The starting design is a 64-residue minibinder with two helices, and it has no reliably predicted position on its target, homoserine dehydrogenase from Pseudomonadota. All structures and binding outcomes here are computed, and none has been checked by experiment.

Target sequence: MTVVKSVSIADIAIVGLGDVGTRFLEEMLRLKDRGIRIVSVAETEDTPGRRLAAEQGIPLKTLDEIVAKGHTVDVIFDLTGSLSLRRMLREKMIETGNRHTIIAPETMARLLWAVVTDEVLDDAGHVRGY

Starting binder: SAEEEAMRRRYEEALRAQLEIIAEDRLEQAGGGDPELAEELRRKSEAALERFREDWREHGEDYQ

Computed backbone of the complex, before any changes:
Amino acid sequence: MTVVKSVSIADIAIVGLGDVGTRFLEEMLRLKDRGIRIVSVAETEDTPGRRLAAEQGIPLKTLDEIVAKGHTVDVIFDLTGSLSLRRMLREKMIETGNRHTIIAPETMARLLWAVVTDEVLDDAGHVRGY
Amino acid sequence: SAEEEAMRRRYEEALRAQLEIIAEDRLEQAGGGDPELAEELRRKSEAALERFREDWREHGEDYQ
């Protein structure tokens, strides 16, 4: 089967490319042939993840730009750890009428990451999100 | 509320779909045809889904 959209969830954006976001980007890039496509990233600082995204040709966008494209973005992973930024994303979704996109918290990304990495999950490091 | 439950289901469906993609990738990397790895990945995926449900119950306001 060669129809990408029929097997994927499948266009994602990553907001925040600090330590967690960079690692998540690395893992999600391994899945590009399986129907997960990273369509944009948002990061204000010069981090390893931001440089990696640029290397891969992934557009760097503002939060407004990501939300405005909501019908083409299925999941936004908010990996900033900022409650205020998460609420701002929610408000922008309302303002733009975007009823399609899901804003996934860091907890969700960490749960995915735990399965991908096959690492022993310790309760001290992941109790809040895992 | 009914709206909160609908939102939870959307998040859970997205998590489940991504876990399935990850499990398939891991099995392919291991060469395929490894039923013990497949069972372990299924167990890890279900544990992750249950952990998400617990997190939603405890911190659902933070998702919204």

Each variant is made from, and compared with, the best design so far, called the parent. Replacements are always in the binder, and target residues are identified as such.

## Variant 1

Problem: What follows from placing glutamate in each helix, with L15E and D55E?

Solution: The variant underperforms in silico. Neither it nor the parent docks reliably, so contacts cannot explain the difference, and the starting design stays.

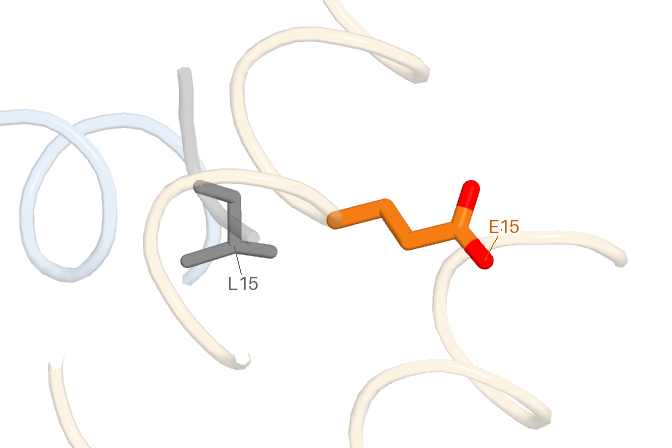
L15E, with the old binder laid onto the new pose, the old side chain gray and the new one orange; target residues, blue in close-ups, are too distant to appear. Throughout, dashed lines are the polar contacts of just the one model drawn; the text follows the consensus of the predictions, so the two can differ.

## Variant 2

Problem: A6R gives helix 1 a long, positively charged side chain. Does it matter?

Solution: Predicted binding is essentially unchanged. The binder still lacks a dependable placement, and the replacement is not kept.

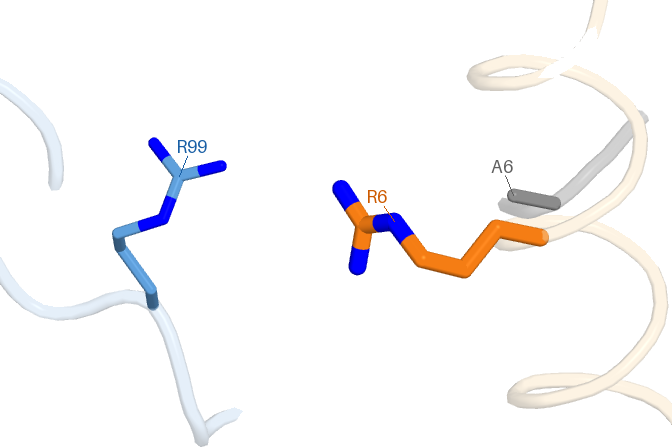
A6R, shown with target R99.

## Variant 3

Problem: How does the binder fare with Y11D and Q18D in helix 1, plus Q64F at the C-terminus?

Solution: The predicted effect is negative. Docking remains uncertain, so there are no trustworthy contacts to implicate either aspartate or the phenylalanine. The parent stands.

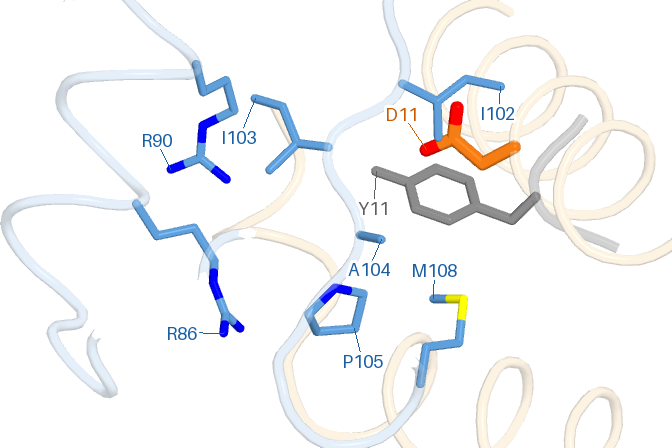
Y11D, with target R86, R90, I102 to P105 and M108.

## Variant 4

Problem: Y11W alone enlarges an aromatic side chain in helix 1. What is expected?

Solution: Tryptophan is expected to hurt and is dropped. With no settled binding mode before or after, the cause is unclear.

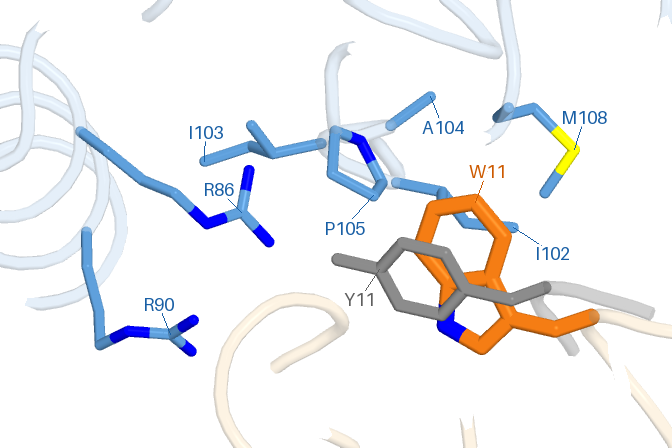
Y11W amid target residues including I102, I103, P105 and M108.

## Variant 5

Problem: What happens when Y11H and E28D in helix 1 accompany Y63W in the C-terminal loop?

Solution: The variant outperforms its parent in silico, and the binder now takes a well-defined position. H11 rests against target I102 and M108, D28 forms a salt bridge with target R34, and W63 lies on target P105, T107 and M108. Rings on largely nonpolar surface and a complementary charge pair plausibly anchor the binder, though no single replacement can take the credit. All three carry forward.

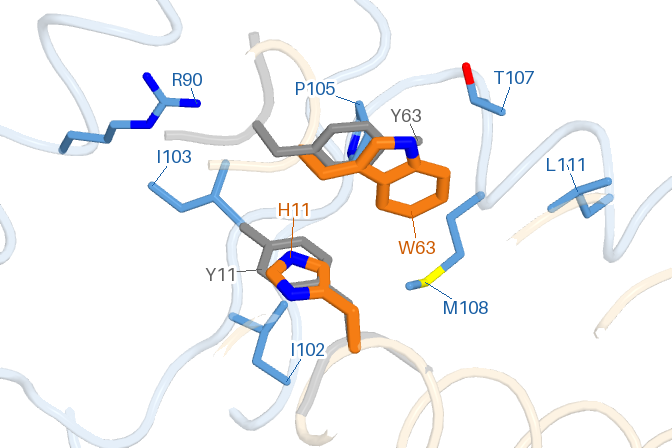
Y11H and Y63W, with target residues including I102, P105, T107 and M108.

## Variant 6

Problem: R26F trades a charge in helix 1 for an aromatic ring. How does the prediction respond?

Solution: Predicted affinity decreases sharply. R26 donates hydrogen bonds to the backbone of target V115 and V116, whereas the F26 binder cannot be placed reliably. Phenylalanine has no side-chain donor, which suggests that these polar links help position the helix. R26 stays.

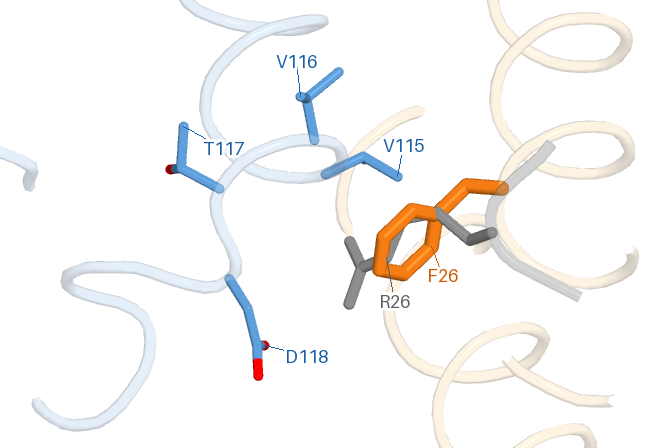
R26F laid onto the parent's pose, beside target V115, V116, T117 and D118.

## Variant 7

Problem: Q18H exchanges an amide for an imidazole midway along helix 1. What is the effect?

Solution: It is predicted to boost binding greatly. Q18 meets target L112, while H18 keeps that contact and also reaches target I36 and F77. Binder I21 gains contact with target L31 as well. A compact, flat ring seems to fill this hydrophobic patch better than a flexible amide. This variant becomes the parent.

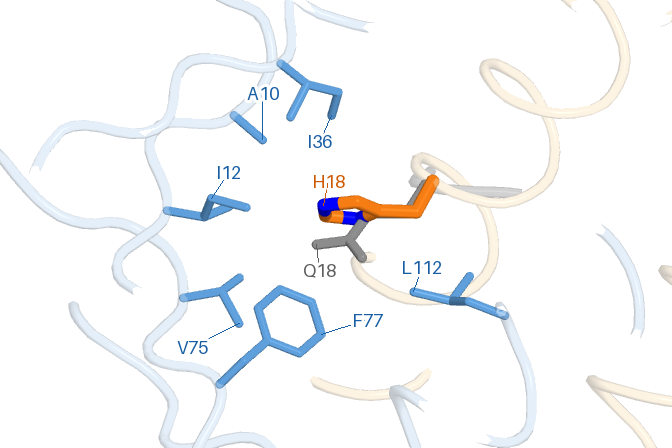
Q18H among target A10, I12, I36, V75, F77 and L112.

## Variant 8

Problem: What does W63L, a smaller hydrophobic residue in the terminal loop, do?

Solution: The predicted effect is strongly negative. L63 retains the backbone hydrogen bond to target R86 and the contact with target P105, but gives up target T107 and M108. Binder L15 also loses target L111. Gains elsewhere, including a hydrogen bond from H11 to the backbone of target I103, do not compensate. The broad indole probably covers surface that leucine cannot span, and W63 is retained.

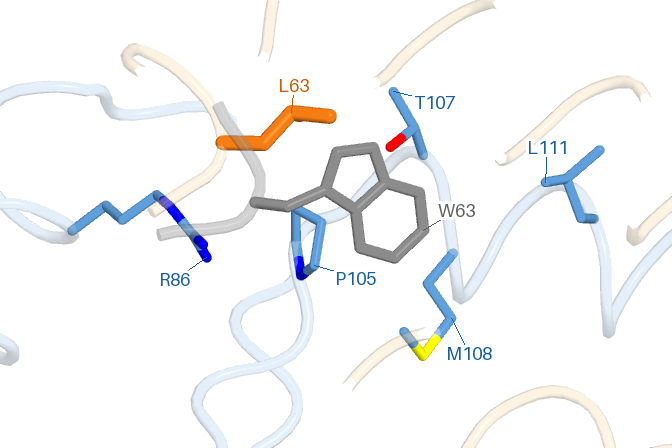
W63L, with target R86, P105, T107, M108 and L111.

## Variant 9

Problem: L19Y introduces a phenol ring into helix 1. How does it compare with the parent?

Solution: It underperforms by a wide margin in silico. Like leucine, Y19 touches target L112 and V115, and it adds packing against target L111 and a hydrogen bond to that residue's backbone. However, binder H18 loses target I36, and binder I22 loses target L112. The bulkier ring may gain its own contacts by displacing its neighbours. L19 remains.

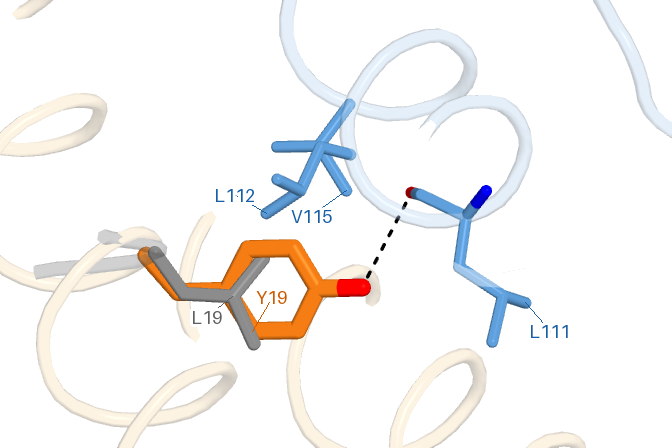
L19Y beside target L111, L112 and V115.

## Variant 10

Problem: What comes of combining I21E and Q29W, both in helix 1?

Solution: The pair is predicted to diminish binding severely. In the parent, I21 nestles among target I9, L31, R34 and I36, and Q29 hydrogen-bonds to target R30. The variant no longer docks convincingly. A carboxylate in a mostly nonpolar pocket is a likely cause, although Q29W may contribute. Neither is kept.

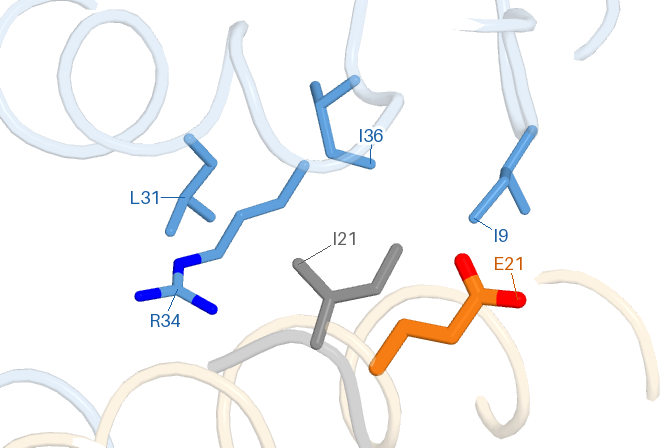
I21E laid onto the parent's pose, with target I9, L31, R34 and I36.

## Variant 11

Problem: H18W in helix 1 comes with D62Q in the terminal loop. Which way does predicted affinity move?

Solution: Predicted affinity decreases. W18 keeps target F77 and L112 and adds target I9, V75 and M108, but loses target I36. Binder position 62 bonds to target R86 through its backbone either way, and binder M7 gains target R90. The wider contacts do not explain the decline; the indole may be too large, or the lost charge may matter. The parent is unchanged.

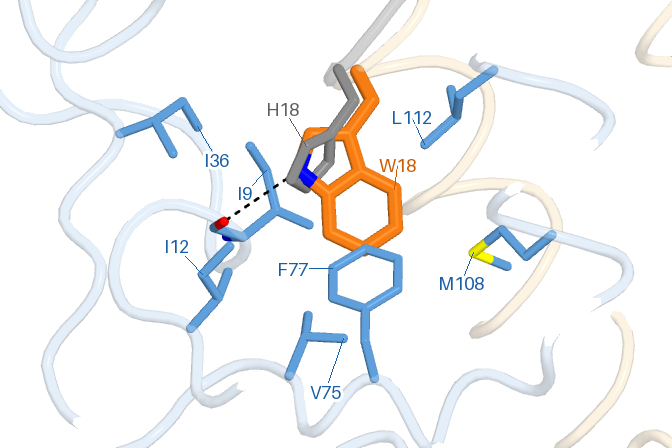
H18W, with target residues including I9, I36, V75, F77 and L112.

## Variant 12

Problem: A6R returns, now alongside I21V in the same helix. What is the result?

Solution: The predicted effect is positive, and both replacements enter the new parent. V21 touches the same target residues as isoleucine: I9, L31, R34 and I36. A6 has no lasting contact, while R6 sits near the like charge of target R99. These contacts offer no clear reason for the gain. A6R was neutral earlier, but in a binder without a reliable pose, so valine cannot be given sole credit.

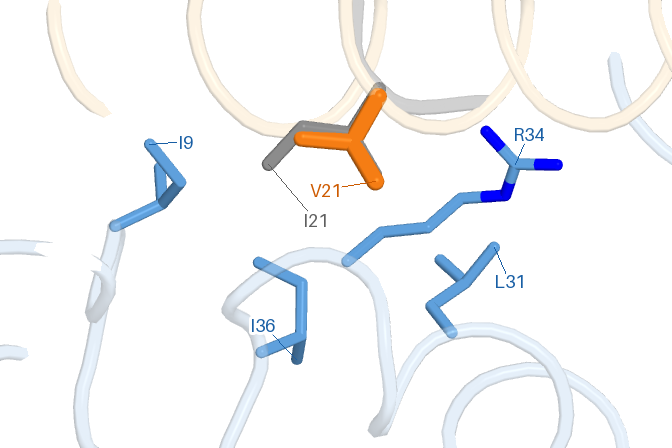
I21V among target I9, L31, R34 and I36.

## Variant 13

Problem: R51L removes a positive charge from helix 2. Does the prediction shift?

Solution: The variant performs about as well as its parent in silico. Both side chains lean on target L111, suggesting that leucine can stand in for arginine's aliphatic stem. The parent keeps R51.

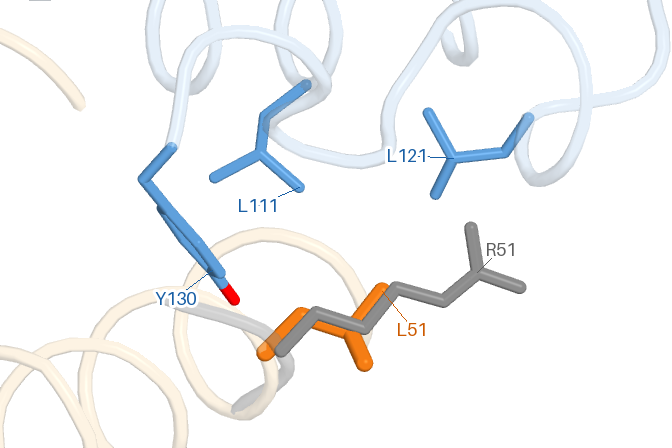
R51L, with target L111, L121 and Y130.

## Variant 14

Problem: What is expected when D25H replaces an acid in helix 1 with histidine?

Solution: The predicted effect is roughly neutral. D25 forms salt bridges with target R30 and R34. H25 instead hydrogen-bonds to target R34 and preserves the packing against it and target L31. Binder Q29 loses its bond to target R30, while binder R26 gains a salt bridge with target D118. The polar network appears to rearrange at little net cost, and D25 stays.

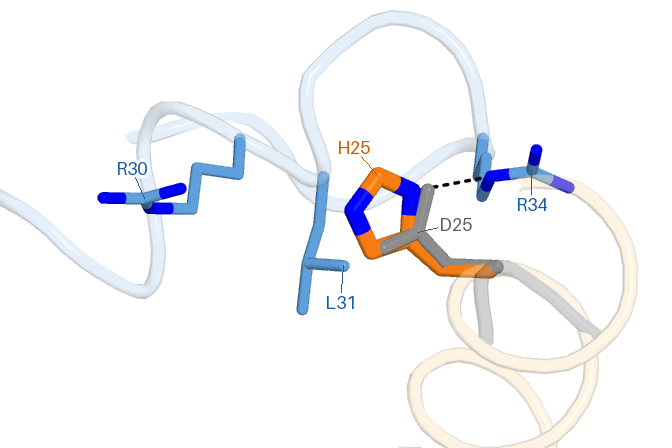
D25H beside target R30, L31 and R34.

## Variant 15

Problem: How does lysine fare in helix 1 as I22K?

Solution: It is expected to hurt badly. I22 sits against target L112 and V116, and with lysine the binder has no dependable placement. Burying a charged amine on this nonpolar surface probably costs too much lost hydration. I22 is retained.

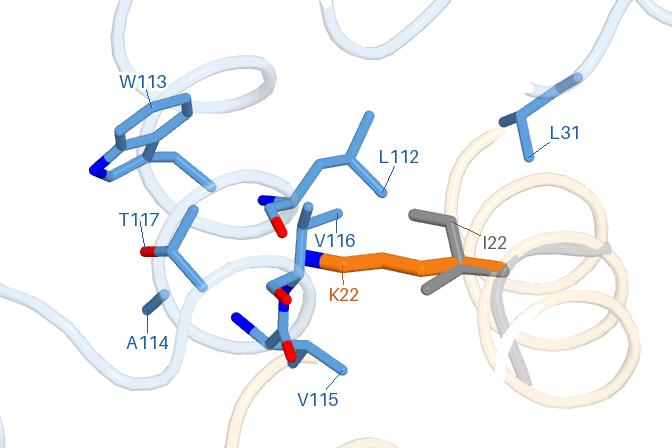
I22K laid onto the parent's pose, with target L31 and L112 to T117.

## Variant 16

Problem: What is the joint effect of R8F in helix 1, S45V in helix 2 and G60P in the terminal loop?

Solution: Together they are predicted to diminish binding. Binder positions 8 and 60 make no persistent target contact in either design, and V45 loses serine's faint touch on target V115. Elsewhere, binder V21 loses its packing against target I36, as does binder K44 against target V115. The harm may be indirect, through the binder's own shape. All three are discarded.

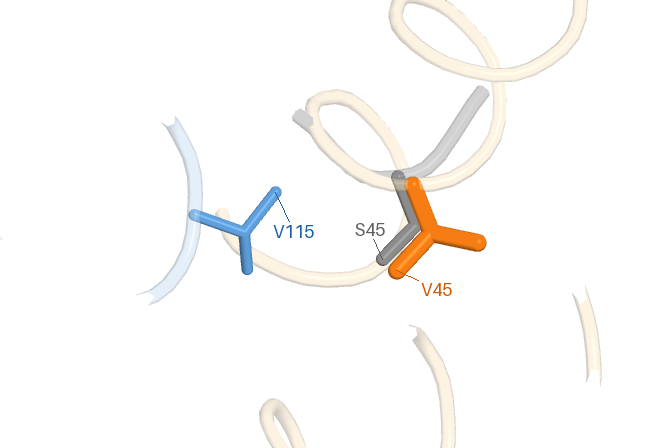
S45V, shown with target V115.

## Variant 17

Problem: V21D puts an acid of similar size in place of a helix 1 valine. What follows?

Solution: Predicted affinity decreases steeply. Valine fits among target I9, L31, R34 and I36, while aspartate only grazes the last three, and binder H18 loses target F77. This single replacement supports the reading of I21E: the pocket seems to favor a nonpolar residue despite the nearby arginine. V21 stays.

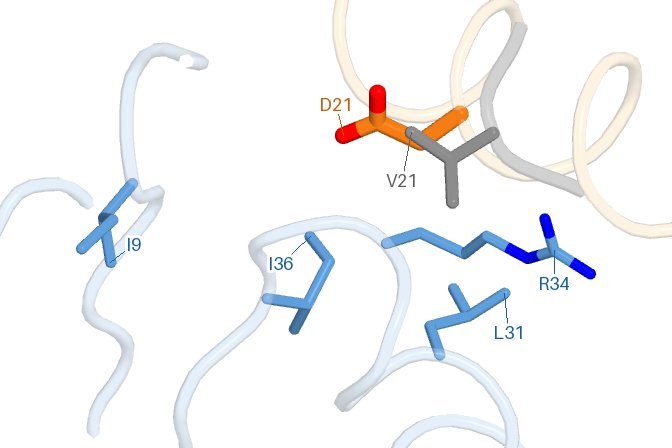
V21D, with target I9, L31, R34 and I36.

## Variant 18

Problem: How do H11M and E24D in helix 1 perform with D55F in helix 2?

Solution: The variant greatly underperforms in silico. M11 keeps target I102 but lacks histidine's contact with target M108 and its hydrogen bond to the backbone of target I103. Either acid at binder position 24 only brushes target R34. Where D55 skims target T107, F55 lies against target P105, T107 and Y130, yet binder L15 loses target L111. The losses along helix 1 may outweigh the new packing, but the replacements cannot be separated. None is kept.

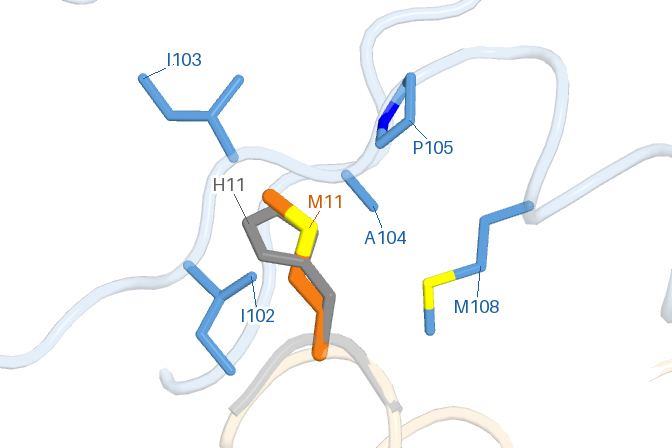
H11M beside target I102 to P105 and M108.

## Variant 19

Problem: What happens with Q29R in helix 1 and F52L in helix 2?

Solution: The predicted effect is strongly negative, so the parent stands. Q29 hydrogen-bonds to target R30, which R29 hardly reaches, perhaps because like charges repel. F52 only skims target L111, whereas L52 settles against target M108. Binder L15 loses target L111, and binder R26 shifts its hydrogen bond from the backbone of target V116 to that of V115. Either replacement could be responsible.

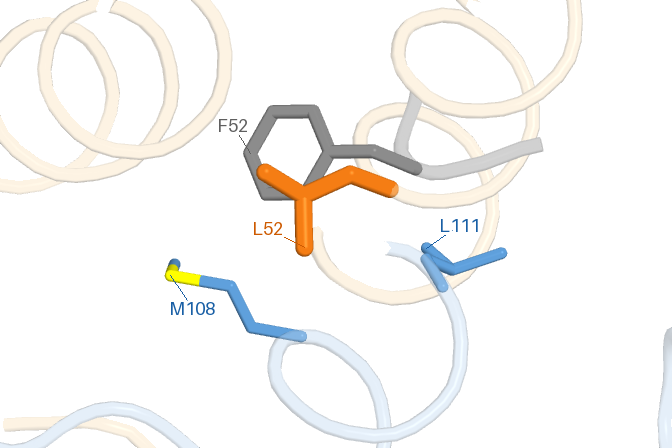
F52L, with target M108 and L111.

## The resulting design

The best design overall is variant 12, which far outperforms the start in silico. It carries A6R, Y11H, Q18H, I21V, E28D and Y63W.

Final binder: SAEEERMRRRHEEALRAHLEVIAEDRLDQAGGGDPELAEELRRKSEAALERFREDWREHGEDWQ

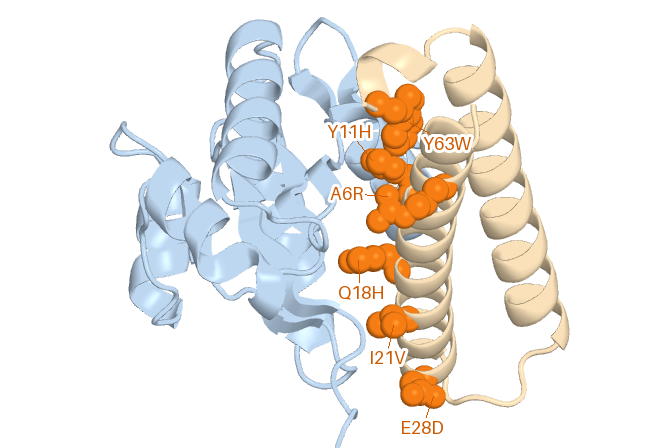
The whole final complex, with the target pale blue, the binder pale orange and side chains that differ from the start as orange spheres.

## What this target wants

The predictions favor a helix whose nonpolar face, made of L15, L19, V21 and I22, meets the target's hydrophobic surface around L31, I36, M108, L112 and V115. Moderately sized aliphatic side chains suit this face. Compact histidine rings are favored at binder position 18, against target I36, F77 and L112, and appear to suit position 11, where the ring also bonds to the target backbone. Binder position 63 favors a broad tryptophan across target P105, T107 and M108.

At the polar edge, the modelled interface pairs binder D25 and D28 with the target's R30 and R34 patch, and relies on binder R26, which bonds to the backbone of target V116. There is some latitude, as binder position 25 tolerates histidine and position 51 tolerates leucine.

The predictions argue against acids at binder position 21, lysine at 22, tyrosine at 19, phenylalanine at 26 and leucine at 63. They also caution against choosing a bulkier side chain for its added contacts alone, since the existing packing may suffer.